Q: The target is a lipoprotein with this sequence: MKKWIVMGCIVLLAACAASESQLVQEGNWYQIGYQDAVTGHTQRSYKSLMELGSAKLGDYEQGYQKGLEQYCNPDVAYQIGLSGQYYEGICEGTEQAQRFRMEWQRGWNEYNQ

The starting antibody Fv, numbered sequentially along each chain, is: VH: QVQLVQSGAEVKKPGSSVKVSCKASGYIFYNLSISWVRQAPGQGLEWIGGIYPGSGNTNYNAKFQGRVTITVDKSTTTAYMELSSLRSEDTAVYFCARGLLFDDATLFFVWGQGTTVTVSS VL: DIQMTQSPSSLSASVGDRVTITCKASQSISNLLAWYQQKPGKAPKFLIYAASLLESGVPDRFSGSGSGTDFTLTISSLQPEDFATYFCQQFYKDPLTFGQGTKLEIK

Computed backbone of the complex, before any changes:
């Protein structure tokens, strides 16, 4: 069985992004949505967004959709599962959903050994 | 670009049923709600109900409960609204509309072009 | 059900005019109100949410205000493309309900 060693490479491209409070202050709701998706989180509720500020809801959605294109890559799903990150199901409904889920599950199963 | 494209106009007799389709493109269908809203000639807008395609959970306006069924086909990213026991007062333009996945709010950001349904003898 | 009542039902105005449309809810809905624009033969277009917040791409001549039961939509300087019917919508509770509409016509 091949062992995969993660050499400090973080698969989640937005893990080092600007703080959420900075993005709210800048009014950059696109980037907030993008960061939610690339970190594997479901879309926030209306209440949650409005507690942060005067959210531009369309911008948030566009950023989230863009982030899904980056996150829902089956080629890295195994490593996500292997790192112990739970899959919140955000790729369901994409063309790659089944392949992503299967690869994530493989990594997750190995993480729990 | 997010788009909702609806099926064409329908002419129906009283007592029959109509099924309108709404094909979504340019976004991830699974994560967004789809709602149906109608507009009778020269009148305002009336919410019929909606569906969350991921869970399949539906929510109907009580006015239409028992006569309306909203469904989805994930493989074609298409939502459907079927209205049965048609009456002349069901003559309207039927719109599909989508919002974000807000379990605590429903807003209609993107609308289909509308489908005219005429119920006449 | 929450009834949404708009005033006026119609009005005539000229390009460059300032117009105000009102929407009254039958009970308090906090600020959970949206505004839509609809041109003849077209689907509604989303403009404003939370009573006063403009969605991206909406011209800043549109503004909204209000909370509780009384809400207004203001267009500060009408453009030719603004002649349409405007609807308010409460999203406080089901069933979602709309005002009857205000038709804004060229004078």
């Amino acid at each position: 069985m091949k062992k995969w060693i993660v050499m400090g490479c973080i698969v989640l491209l937005a893990a080092c992004a600007a703080s959420e409070s900075q993005l709210v202050q800048e009014g950059n709701w696109y980037q907030i949505g993008y960061q939610d998706a690339v970190t594997g989180h479901t879309q926030r509720s209306y209440k949650s967004l409005m507690e942060l500020g005067s959210a531009k809801l369309g911008d948030y959605e566009q950023g989230y959709q863009k982030g899904l294109e980056q996150y829902c890559n089956p080629d890295v799903a195994y490593q996500i599962g292997l790192s112990g990150q739970y899959y919140e199901g955000i790729c369901e409904g994409t063309e790659q959903a089944q392949r992503f889920r299967m690869e994530w599950q493989r990594g997750w199963n190995e993480y729990n050994q | 670009q997010v788009q909702l494209v609806q099926s064409g106009a329908e002419v129906k007799k009283p007592g029959s049923s109509v099924k309108v389709s709404c094909k979504a493109s340019g976004y991830i269908f699974y994560n967004l709600s789809i709602s149906w809203v109608r507009q009778a000639p020269g009148q305002g807008l009336e919410w019929i109900g909606g569906i969350y395609p991921g869970s399949g959970n539906t929510n109907y306006n009580a006015k239409f409960q028992g006569r309306v069924t909203i469904t989805v086909d994930k493989s074609t990213t298409t939502a459907y609204m079927e209205l049965s026991s048609l009456r002349s007062e069901d003559t309207a333009v039927y719109f599909c509309a989508r919002g974000l996945l807000f379990d605590d709010a429903t807003l209609f950001f993107v609308w289909g072009q509308g489908t005219t349904v005429t119920v006449s003898s | 059900d929450i009834q949404m009542t708009q005033s006026p039902s119609s009005l005539s105005a000229s390009v460059g005019d300032r117009v105000t449309i009102t929407c009254k809810a039958s009970q308090s809905i906090s600020n959970l109100l949206a505004w839509y624009q609809q041109k003849p033969g077209k689907a509604p277009k989303f403009l404003i949410y939370a009573a006063s917040l403009l969605e991206s791409g909406v011209p800043d001549r549109f503004s909204g205000s209000g909370s509780g039961t009384d809400f207004t939509l203001t267009i500060s300087s009408l453009q030719p493309e603004d002649f349409a019917t405007y609807f308010c919508q409460q999203f406080y509770k089901d069933p979602l309900t709309f005002g009857q509409g205000t038709k804004l016509e060229i004078k």

A: Every structure and outcome here is a prediction, not a measurement.

Q: Heavy-chain Tyr30 rests against target Glu92 and Gly93, and light-chain Glu55 hydrogen-bonds to target Gly58's backbone. What is the expected outcome of heavy-chain Tyr30Thr with light-chain Glu55Asp?

A: Probably greatly diminished binding. No reliable pose emerges, but both shorter side chains may fail to reach their partners. The start remains the working design.

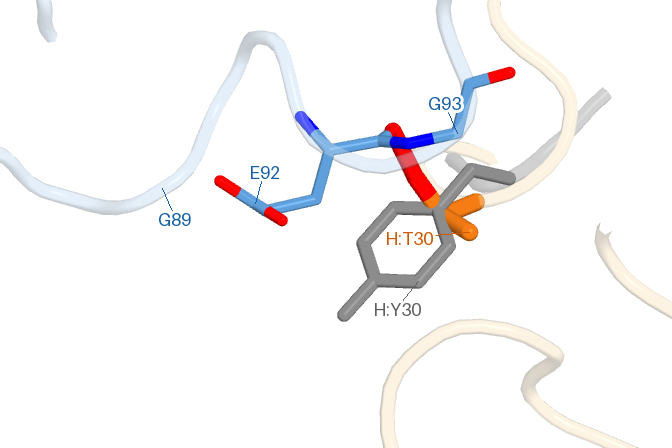
Heavy-chain Tyr30Thr, old side chain gray and new orange, with target Gly89, Glu92 and Gly93 in blue. Only one of the repeated predictions is pictured each time, with dashes for its possible hydrogen bonds; the text counts only contacts that most of the models share.

Q: Heavy-chain Asp103 grazes target Ser45. Does heavy-chain Asp103Leu damage binding when paired with light-chain Glu55Leu, at the target Gly58 contact?

A: It does; predicted binding suffers badly. The mutant's placement is uncertain. Leucine cannot make glutamate's hydrogen bond, though either mutation could be responsible.

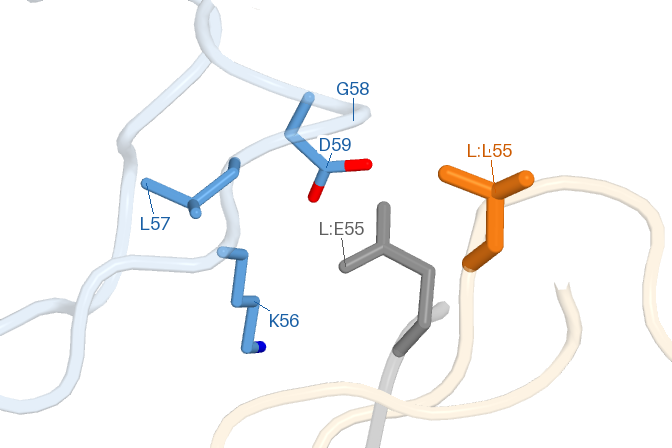
Light-chain Glu55Leu near target Lys56, Leu57, Gly58 and Asp59.

Q: Heavy-chain Phe102, in CDR-H3, nestles against target Ser45, Tyr46, Leu49 and Leu57. What does Phe102Tyr do?

A: It weakens predicted binding. There is no dependable pose, but the added hydroxyl may suit this largely hydrophobic patch poorly.

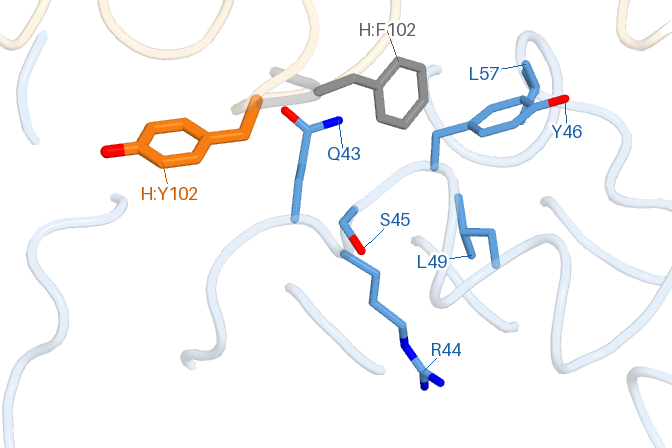
Heavy-chain Phe102Tyr, overlaid on the working design's pose, near target Ser45, Tyr46, Leu49 and Leu57.

Q: Light-chain Leu32, in CDR-L1, just brushes target Tyr46. Does Leu32Lys improve recognition?

A: No; predicted recognition is essentially unaffected, and the working design stays. Lysine finds no lasting partner, and leucine probably contributes little to begin with. Elsewhere, heavy-chain Tyr30 trades target Glu92 for Thr94.

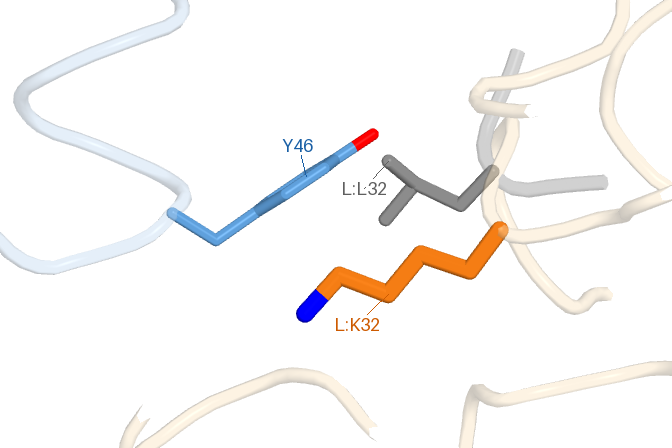
Light-chain Leu32Lys near target Tyr46.

Q: At that same glancing contact, does light-chain Leu32Tyr leave binding better or worse?

A: Better, as modelled, so this becomes the working design. The new ring lies against target Tyr46. Aromatic packing plausibly outweighs the hydrogen bonds lost from light-chain Leu54 and Glu55 to target Lys56 and Gly58.

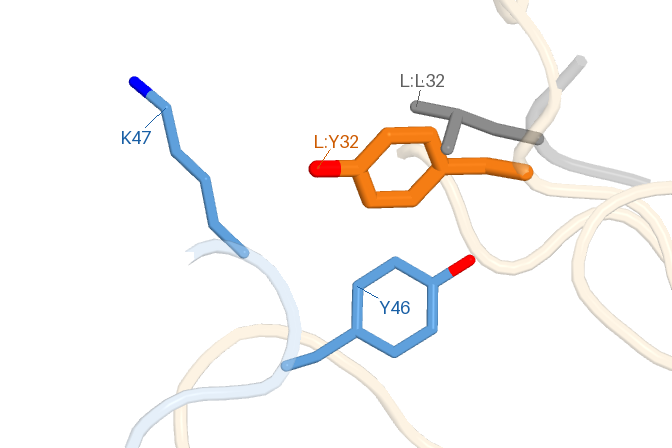
Light-chain Leu32Tyr near target Tyr46 and Lys47.

Q: Heavy-chain Ile28 contacts target Gln65, Leu68 and Thr94. Light-chain framework Tyr49 meets target Met50 and Leu57 and hydrogen-bonds to the Ala55 and Leu57 backbones. What is expected of heavy-chain Ile28His with light-chain Tyr49Asp?

A: Probably diminished binding. The pose shifts: histidine keeps only target Leu68, while aspartate contacts target Tyr46 and Leu57 but loses Met50 and the backbone bonds. Reduced hydrophobic packing at either position may be the cost.

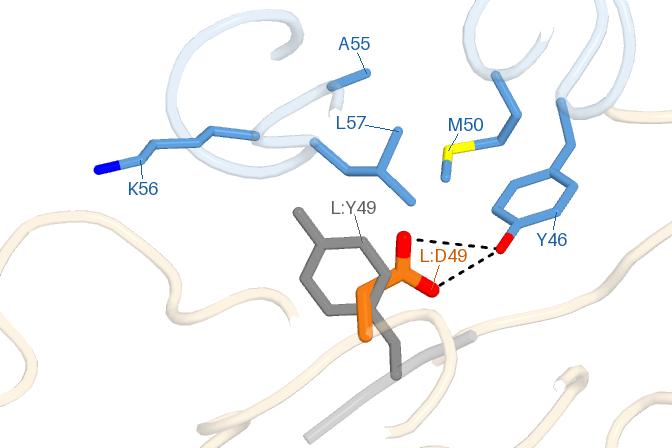
Light-chain Tyr49Asp near target Tyr46, Met50, Ala55 and Leu57.

Q: Heavy-chain Phe102 now touches target Arg44 through Tyr46, Leu49, Leu57 and Tyr60, while heavy-chain Phe109 skims target Leu57 and Gly58. Do Phe102Tyr and Phe109Trp together damage binding?

A: They don't; predicted binding improves, and both are kept. Tyr102 relocates, hydrogen-bonding to target Gln43 through its backbone and to Gln65, and leaning on Tyr64. Heavy-chain Leu101 takes over target Tyr46 and Leu49, while Trp109 only grazes target Glu61 and Gln62. This rearrangement may explain why tyrosine fares differently now, but with the light chain also changed since the earlier Phe102Tyr mutant, neither mutation earns sole credit.

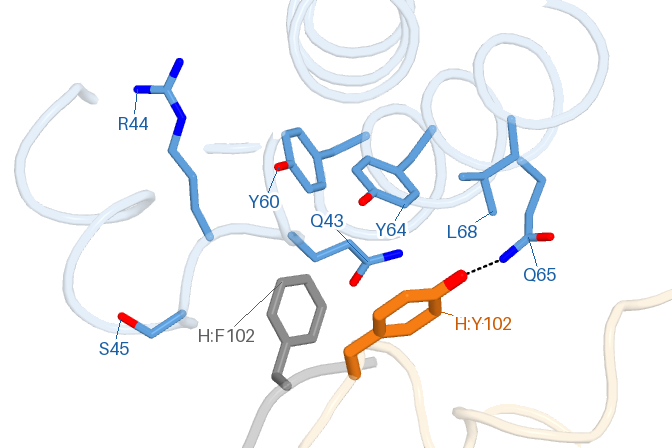
Heavy-chain Phe102Tyr near target Gln43, Tyr64 and Gln65.

Q: Heavy-chain Thr106, also in CDR-H3, has no consistent target contact. Does Thr106Ile improve recognition?

A: Yes, computed recognition improves, and it joins the working design. Isoleucine has no consistent contact either, so the effect may be indirect, perhaps through loop shape. Heavy-chain Ala105 and light-chain Asn31 gain contacts with target Tyr46, and heavy-chain Ile28 with target Leu68.

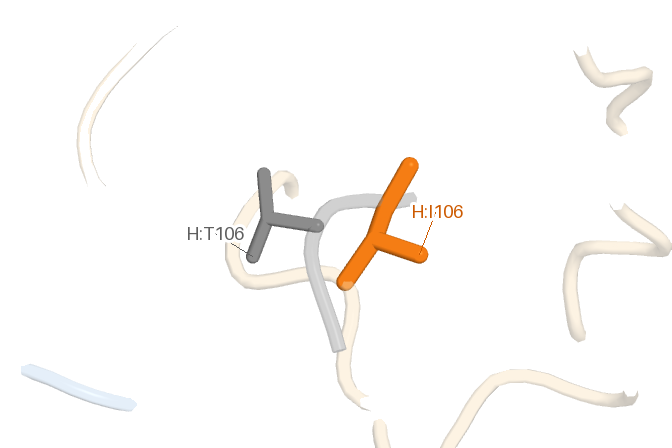
Heavy-chain Thr106Ile, with no target residue close enough to draw.

Q: Heavy-chain Leu101 sits against target Tyr46, Leu49 and Leu57. Is binding better or worse with Leu101Trp?

A: Far worse, by prediction. Tryptophan keeps target Leu49 and Leu57 and adds Arg44 and Tyr60, but loses Tyr46. Heavy-chain Tyr102 loses its bond to target Gln43 and its packing with Tyr64, suggesting the bulky ring displaces its neighbour.

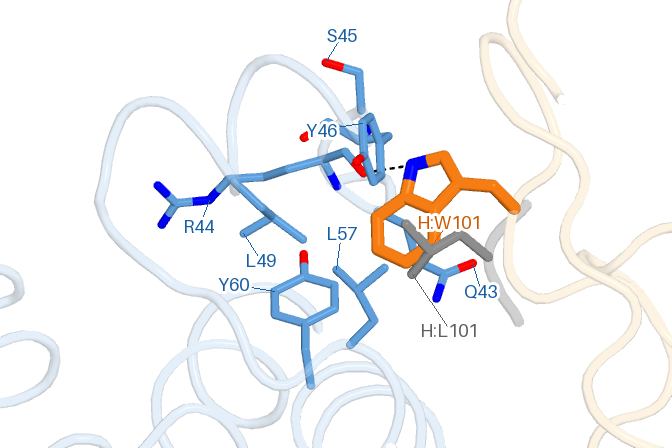
Heavy-chain Leu101Trp near target Arg44, Tyr46, Leu49, Leu57 and Tyr60.

Q: Light-chain Tyr32 lies against target Tyr46. What is the expected outcome of Tyr32Lys?

A: Probably much weaker binding. Lysine scarcely reaches Tyr46, and light-chain Asn31 loses its hydrogen bond there. Lysine roughly matches leucine in the starting design, so the likely cost is losing the ring.

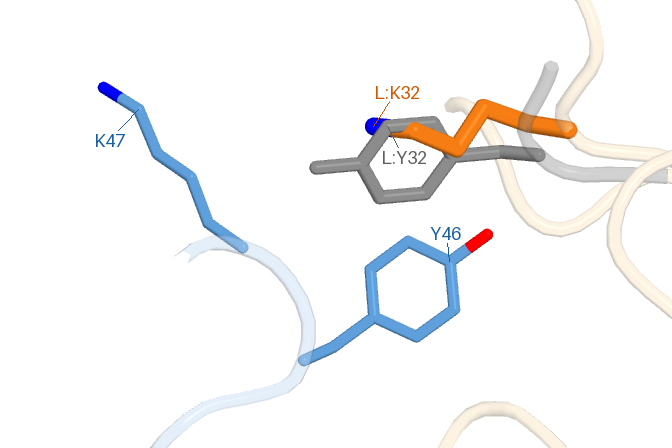
Light-chain Tyr32Lys near target Tyr46 and Lys47.

Q: Heavy-chain Arg98 forms a salt bridge with target Glu61. Heavy-chain Asp103 contacts target Ser45 and hydrogen-bonds to Tyr46's backbone. Do Arg98Ser and Asp103Leu together damage binding?

A: They do; predicted binding suffers severely. No trustworthy pose results. Serine lacks the charge and leucine the hydrogen-bond acceptor those contacts need, though their separate costs are unknown.

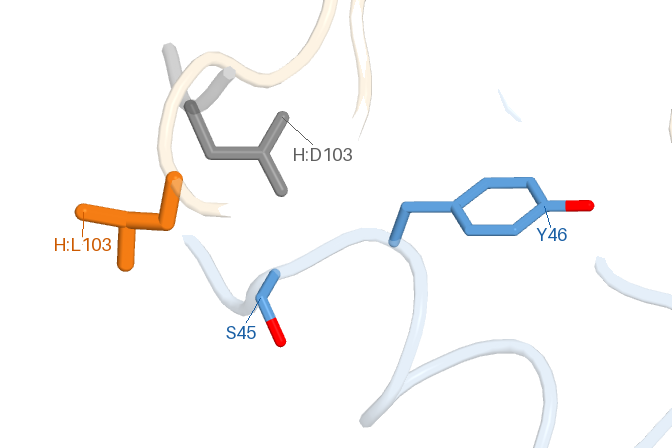
Heavy-chain Asp103Leu near target Ser45 and Tyr46.

Q: Back at heavy-chain Leu101, against target Tyr46, Leu49 and Leu57, what does Leu101Tyr do?

A: It sharply weakens modelled binding. Tyrosine reaches target Gln43 and Tyr60 and bonds to Leu57's backbone, but leaves Tyr46, while heavy-chain Tyr102 loses target Gln43 and Tyr64. Like tryptophan, it seems too large here.

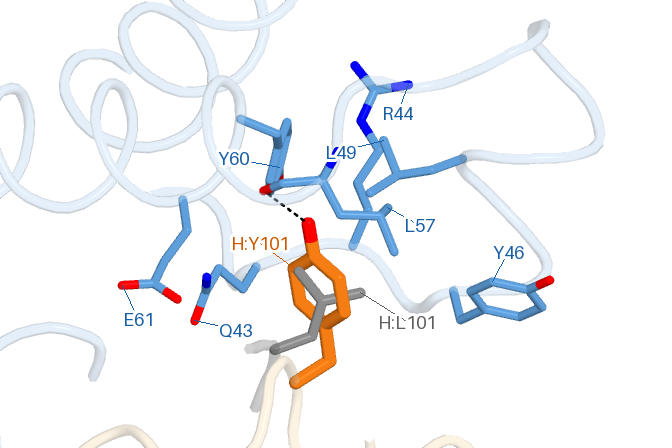
Heavy-chain Leu101Tyr near target Gln43, Tyr46, Leu49, Leu57 and Tyr60.

Q: Heavy-chain Tyr30 meets target Glu92 and Gly93, and light-chain Phe91, in CDR-L3, meets target Tyr46. Does heavy-chain Tyr30Thr with light-chain Phe91Tyr improve recognition?

A: No, predicted recognition worsens greatly. Threonine hydrogen-bonds to target Glu92's backbone, and the new tyrosine packs against and bonds to target Tyr46. However, light-chain Asn31 loses its bond to Tyr46, and heavy-chain Tyr102 leaves target Tyr64. Lost ring packing or competition for Tyr46 could be responsible.

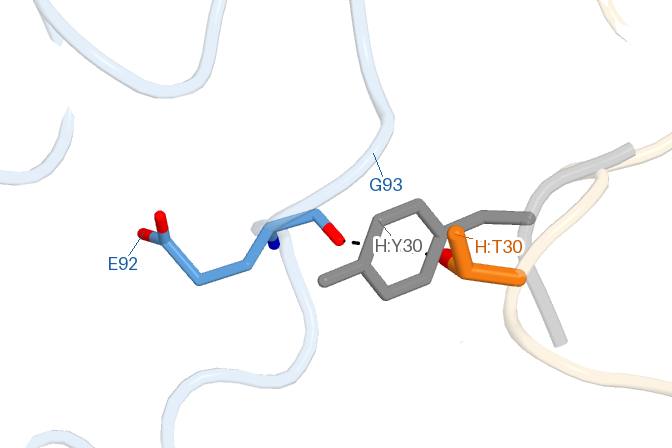
Heavy-chain Tyr30Thr near target Glu92 and Gly93.

Q: Heavy-chain Tyr102 touches target Gln43 and Tyr64, its backbone bonding to Gln43. Does Tyr102Gln leave binding better or worse?

A: Better, in the prediction, and it is kept. Glutamine retains that bond and adds one to target Gln43's backbone, which may favor a slim, polar side chain. In heavy-chain CDR-H1, Ile28 trades target Leu68 for Glu69, Phe29 makes a backbone bond with target Thr94, and Tyr30 leaves target Glu92 and Gly93 to bond with Gln43.

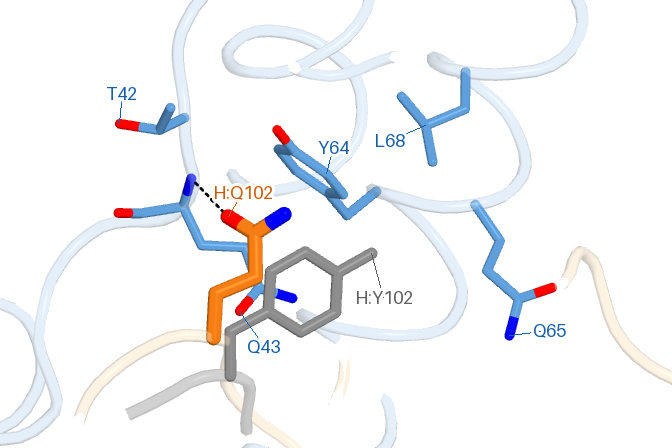
Heavy-chain Tyr102Gln near target Gln43, Tyr64 and Gln65.

Q: Which design is best overall?

A: That last mutant, with a confidently modelled interface and far better predicted binding than the start. It carries light-chain Leu32Tyr and heavy-chain Phe102Gln, Thr106Ile and Phe109Trp: VH: QVQLVQSGAEVKKPGSSVKVSCKASGYIFYNLSISWVRQAPGQGLEWIGGIYPGSGNTNYNAKFQGRVTITVDKSTTTAYMELSSLRSEDTAVYFCARGLLQDDAILFWVWGQGTTVTVSS VL: DIQMTQSPSSLSASVGDRVTITCKASQSISNYLAWYQQKPGKAPKFLIYAASLLESGVPDRFSGSGSGTDFTLTISSLQPEDFATYFCQQFYKDPLTFGQGTKLEIK

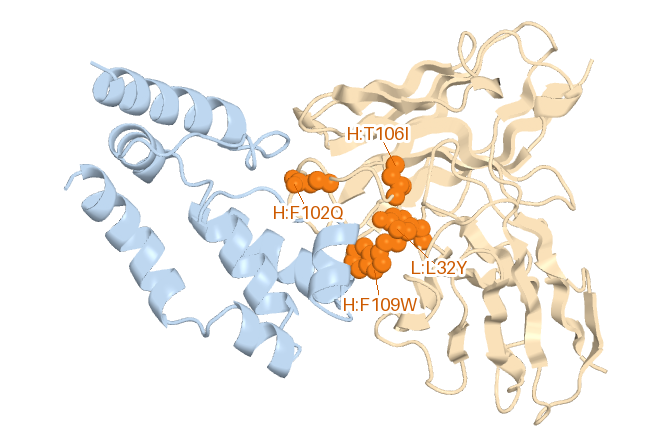
The final complex, target pale blue and binder pale orange, with side chains that differ from the start as orange spheres.

Q: What does this target want from a binder?

A: The predictions favor surrounding target Tyr46 with aromatic rings, light-chain Tyr32 and Phe91, and hydrogen-bond partners, light-chain Asn31 and heavy-chain Asp103. The target's hydrophobic Leu49, Met50 and Leu57 patch suits leucine at heavy-chain 101 alongside light-chain Tyr49. Target Gln43 favors glutamine at heavy-chain 102, and target Glu61 pairs with positively charged heavy-chain Arg98. Heavy-chain Tyr30 ends up bonding to both while covering target Tyr64, Gln65 and Leu68, and isoleucine at heavy-chain 106 seems to help indirectly.

They disfavor large aromatics at heavy-chain 101 and giving up the ring at light-chain 32. Less certainly, because the evidence comes from paired mutations, they also disfavor shrinking heavy-chain Tyr30 or light-chain Tyr49, replacing heavy-chain Ile28 or light-chain Glu55, and removing the charges of heavy-chain Arg98 and Asp103.